Designing an antibody Fv against a DUF2384 domain-containing protein

The target is a DUF2384 domain-containing protein from Rhodoblastus acidophilus.

Target sequence: MNKLIAAIHAAAASFNTAMEDKAIAHAFDQVANLVGLAEHERSLLFGETRDPSRAILALETITAALEFLRTPEATVAWLREQIADAPFHWRSPLALFASDGKMGVEMALFYLRTRLSEASPFHSQHRN

Starting heavy and light chains, each numbered sequentially: VH: QVQLQESGAEVMKPGASVKISCKATGYTSEVFSDEWMKQRPGGGLEYIGEINPEKGGTYYNEKFKGKATFTADTSSNTAYMQLSSLTSEDSAVYYCARLEEYGTYWGQGTTLTVSS VL: DIELTQSPATLSVTPGDSVSLSCRASQSIGKNLHWYQQKSHEPPRLLIKYASFLESGIPSRFSGSGSGTDFTLSINSVETEDFGMYFCGQSLENPRTFGGGTKLEIK

All structures and outcomes here were predicted by computer, and none was measured at the bench.

Candidate 1. The edit was heavy N52->V, in CDR-H2, where the asparagine lay against target W90. Predicted affinity was far lower than for the starting design, which was retained. The variant could not be placed on the target with confidence, so its contacts are unknown. Valine branches close to the backbone and has no polar group, and either feature may have unsettled this loop.

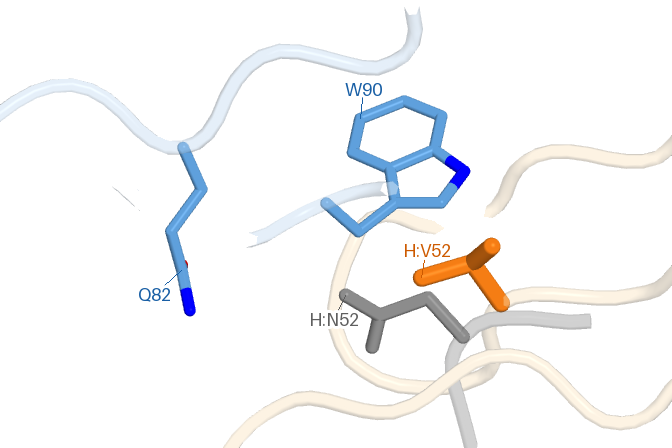
Heavy N52->V near target Q82 and W90, with the old side chain gray, the new one orange and target residues blue. Here and below, any dashes link polar atoms that lie close in one sampled model; only those that persist from model to model count as bonds in the text.

Candidate 2. In CDR-L3, light E93->F replaced a glutamate that only grazed target A86. The calculation strongly favored this candidate, and it became the best design so far. The new ring packed against target F110, while light L92 gained contact with target P87 and light N94 with target A86. An aromatic partner for F110 probably buried nonpolar surface that glutamate had left unused, and may have helped seat the neighboring residues.

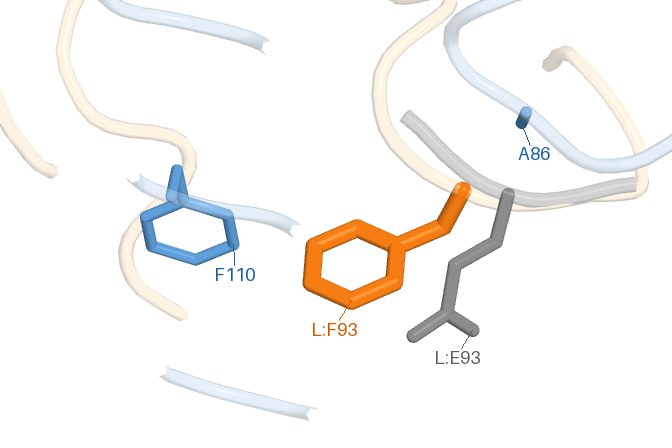
Light E93->F with target A86 and F110.

Candidate 3. Heavy E35, assigned to CDR-H1, made only marginal contact with target H89 before the edit heavy E35->S. The result ranked far worse than the best design so far and was dropped. No reliable binding pose emerged. So faint a contact does not explain the loss, although the glutamate may have supported the polar surroundings of H89 or the antibody's own structure.

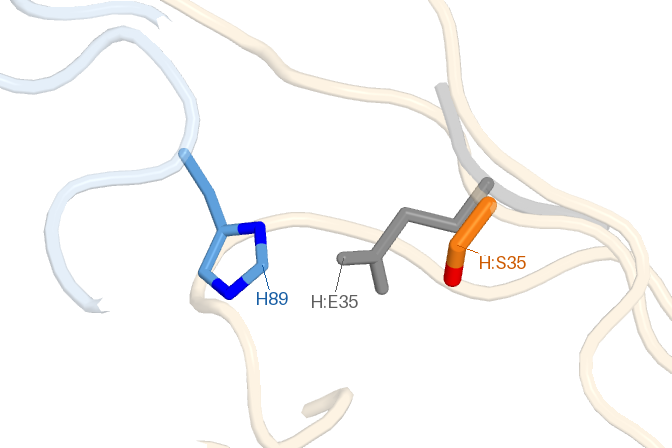
Heavy E35->S beside target H89, with the variant superimposed on the earlier design's pose.

Candidate 4. The edit light L92->M changed a CDR-L3 leucine that rested on target P87 and F110. This candidate was predicted to bind more tightly and took over as the best design so far. Methionine kept those contacts, reached target Y111 as well, and formed a backbone hydrogen bond with target R115. Its longer, unbranched side chain probably followed this largely nonpolar surface more closely than leucine could.

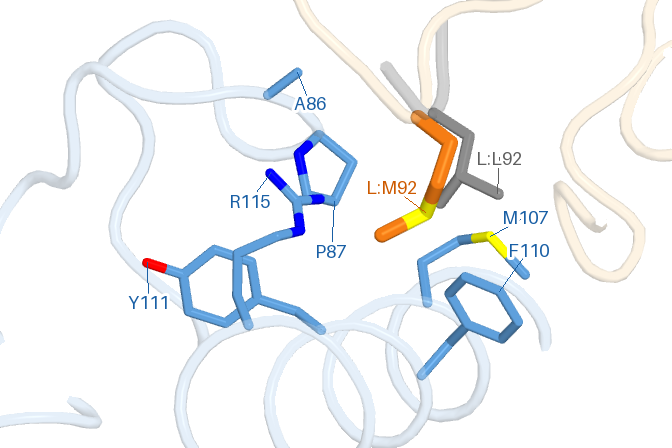
Light L92->M among target A86, P87, M107, F110, Y111 and R115.

Candidate 5. Light Y50->N altered a CDR-L2 tyrosine that hydrogen-bonded to target D100 and packed against target D100, M103 and M107. Predicted affinity was lower, so the tyrosine stayed. Asparagine preserved a hydrogen bond to D100 and contact with M103, but no longer packed on D100 or M107. The hydrogen bond thus seems to be only part of the tyrosine's value, with the broad ring supplying the rest.

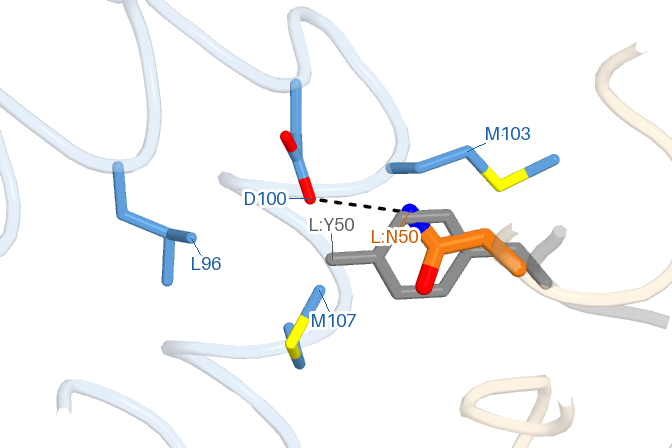
Light Y50->N with target L96, D100, M103 and M107.

Candidate 6. In the best design so far, light N94 of CDR-L3 lightly brushed target D85, A86 and H89. The edit light N94->A was heavily disfavored by the calculation and was not kept. Alanine still brushed D85 and A86 but lost touch with H89. That small difference hardly accounts for the outcome. The amide may have helped shape the loop or offered polar interactions that a methyl group cannot.

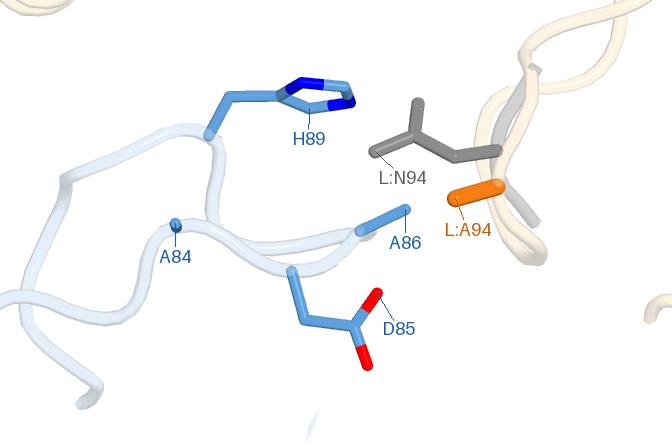
Light N94->A near target A84, D85, A86 and H89.

Candidate 7. Light F93->D returned to the CDR-L3 phenylalanine, which by then lay against both target F110 and R115. The candidate was predicted to bind far more weakly, and phenylalanine was retained. Aspartate formed a salt bridge with R115 but gave up the packing. Charged groups pay a price for shedding water, and the ion pair apparently could not replace the ring. The original glutamate had also been much poorer here, suggesting that nonpolar contact matters more than negative charge.

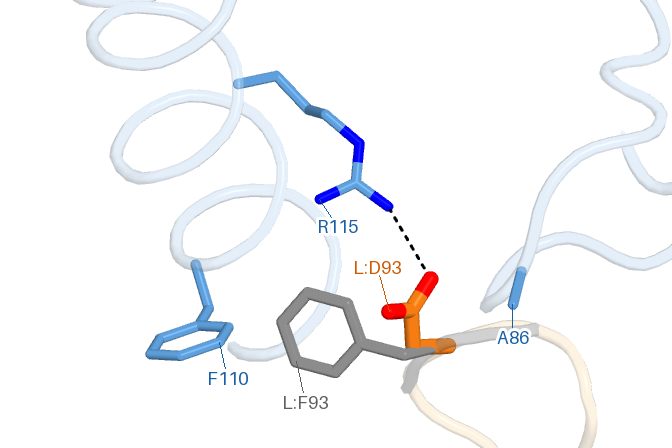
Light F93->D with target A86, F110 and R115.

Candidate 8. The edit heavy G57->P fell in CDR-H2, at a glycine that scarcely reached target W90. It ranked far worse, leaving the best design so far unchanged. The prediction gave no dependable arrangement of the complex. Glycine permits backbone angles that proline forbids, so the edit may have distorted the loop that carries heavy N52 and K55, the partners of target W90 and Q82.

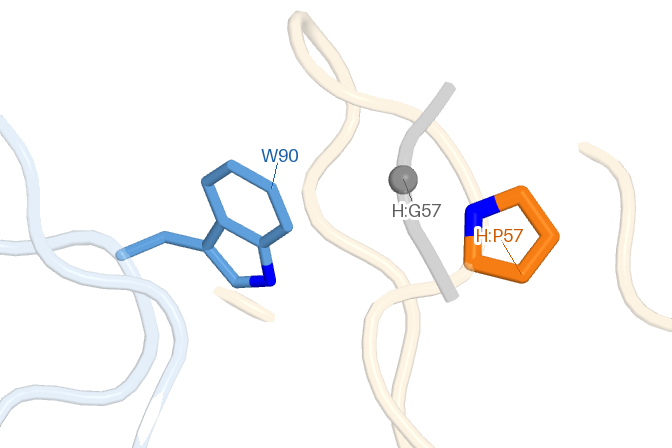
Heavy G57->P near target W90, with the variant overlaid on the earlier design's pose.

Candidate 9. Light G30->R placed a long, charged side chain in CDR-L1, where glycine had been just within reach of target F110. Predicted affinity was much lower, and the edit was discarded. Arginine did pack against F110, but light K31 lost its salt bridge to target E106, light Y50 its contact with target M107, and light M92 its contact with target P87. The added bulk or charge probably shifted the light chain, disturbing interactions across its loops.

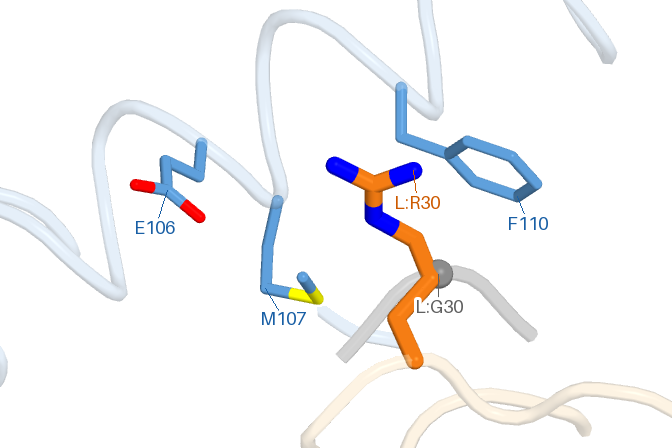
Light G30->R with target E106, M107 and F110.

Candidate 10. Heavy S33, in CDR-H1, had only a glancing contact with target H89. With the edit heavy S33->R, the design ranked far below the best design so far and was set aside. Its position on the target was too uncertain to assign contacts. One plausible reason is that arginine needed more room than was available near H89, and its charge may have been unwelcome so close to target R91.

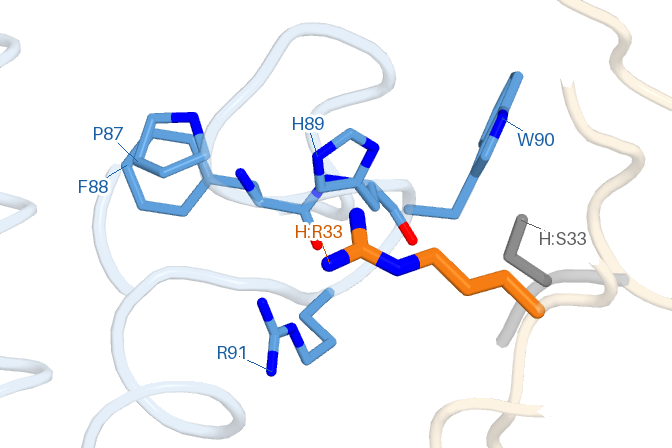
Heavy S33->R beside target P87, F88, H89, W90 and R91, with the variant placed on the earlier design's pose.

Candidate 11. The edit heavy N52->Q lengthened the CDR-H2 residue next to target W90 by one methylene group while keeping its amide. The calculation strongly disfavored it, so asparagine remained. As with valine, no trustworthy pose was found. Since neither a nonpolar replacement nor a longer amide served, the position probably depends on asparagine's particular combination of length and polarity.

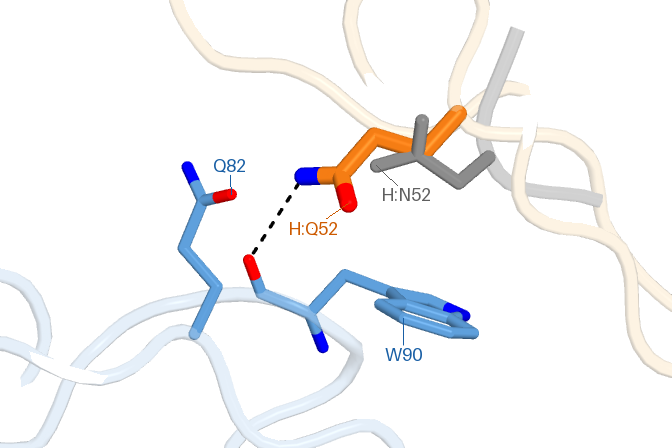
Heavy N52->Q with target Q82 and W90.

Candidate 12. In CDR-H3, heavy L99->T shortened a leucine that packed against target R91. This candidate was predicted to bind more weakly and was not carried forward. Threonine made only a faint contact with R91. Although arginine ends in a charged group, its hydrocarbon stem offers a surface for packing, which the longer, nonpolar leucine probably covered better.

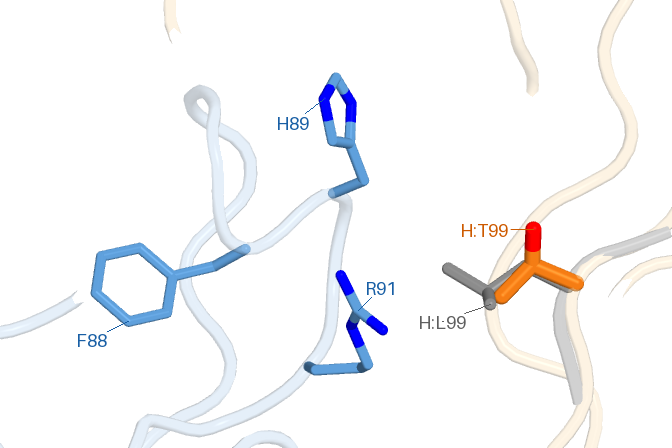
Heavy L99->T near target F88, H89 and R91.

Candidate 13. Light S91->D changed a CDR-L3 serine that made a backbone hydrogen bond with target H89. Predicted affinity was higher, making this the best design so far. Aspartate both hydrogen-bonded to H89 and packed against it. A carboxylate is a good acceptor for a histidine ring NH, and it probably complemented heavy E50 and light R96, which had engaged the same histidine in the starting design.

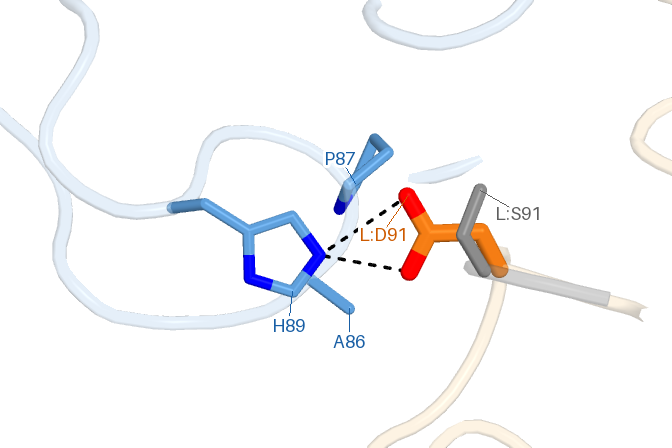
Light S91->D with target A86, P87 and H89.

Candidate 14. Light G30->S revisited the CDR-L1 glycine on the fringe of target F110. The candidate ranked about level with the best design so far, and glycine was kept. Serine packed against F110, but the contact brought no evident benefit. Glycine therefore seems dispensable here, and the earlier difficulty with arginine more likely came from its size or charge.

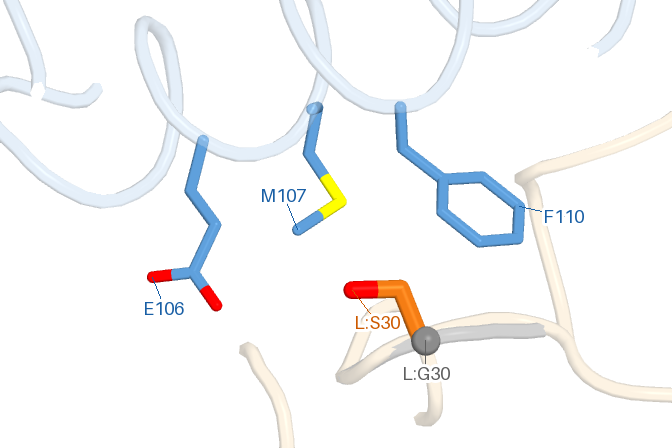
Light G30->S with target E106, M107 and F110.

Candidate 15. The edit light F53->H exchanged the CDR-L2 ring lying on target M103 for a smaller, more polar one. Predicted affinity was essentially unchanged, and the edit was not adopted. Histidine maintained the contact with M103, suggesting that either flat ring can cover this part of the methionine.

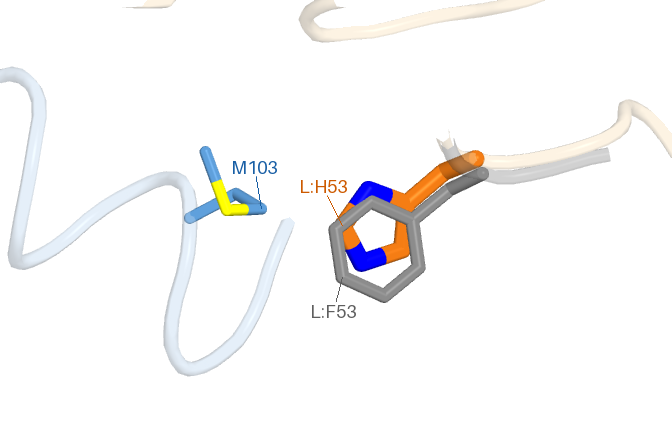
Light F53->H against target M103.

The best design overall was candidate 13, carrying light S91->D + L92->M + E93->F, all in CDR-L3. It ranked far better than the starting design, and its interface was predicted with confidence.

Final sequences: VH: QVQLQESGAEVMKPGASVKISCKATGYTSEVFSDEWMKQRPGGGLEYIGEINPEKGGTYYNEKFKGKATFTADTSSNTAYMQLSSLTSEDSAVYYCARLEEYGTYWGQGTTLTVSS VL: DIELTQSPATLSVTPGDSVSLSCRASQSIGKNLHWYQQKSHEPPRLLIKYASFLESGIPSRFSGSGSGTDFTLSINSVETEDFGMYFCGQDMFNPRTFGGGTKLEIK

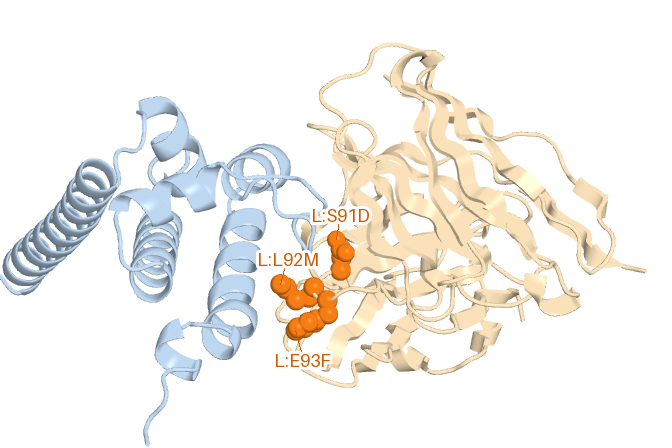
The whole final complex, with the target pale blue, the binder pale orange and the side chains that differ from the start shown as orange spheres.

On the target's helical surface, the predictions favor broad, largely nonpolar side chains. Light M92 covers target P87, F110 and Y111, and an aromatic ring at light 93 covers target F110 and R115. Tyrosine at light 50 combines a hydrogen bond to target D100 with packing on M103 and M107. Light K31 adds a salt bridge to target E106, light N32 rests on M107, and light 53 accepts phenylalanine or histidine.

Along the target's loop, the predictions favor well-fitted polar groups flanked by packing. Light D91 and heavy E50 hydrogen-bond to target H89, heavy K55 to target Q82, and light N94, in the final model, to target D85. Heavy F32 and N52 lie against target W90, while heavy F32 and L99 cover target R91.

The calculations argue against trading packing for a polar contact at light 50 or 93, shortening heavy L99, replacing heavy N52, or putting arginine at light 30 or heavy 33. They also favor keeping heavy E35, heavy G57 and light N94, which hardly touched the target when edited yet whose replacement greatly lowered predicted affinity.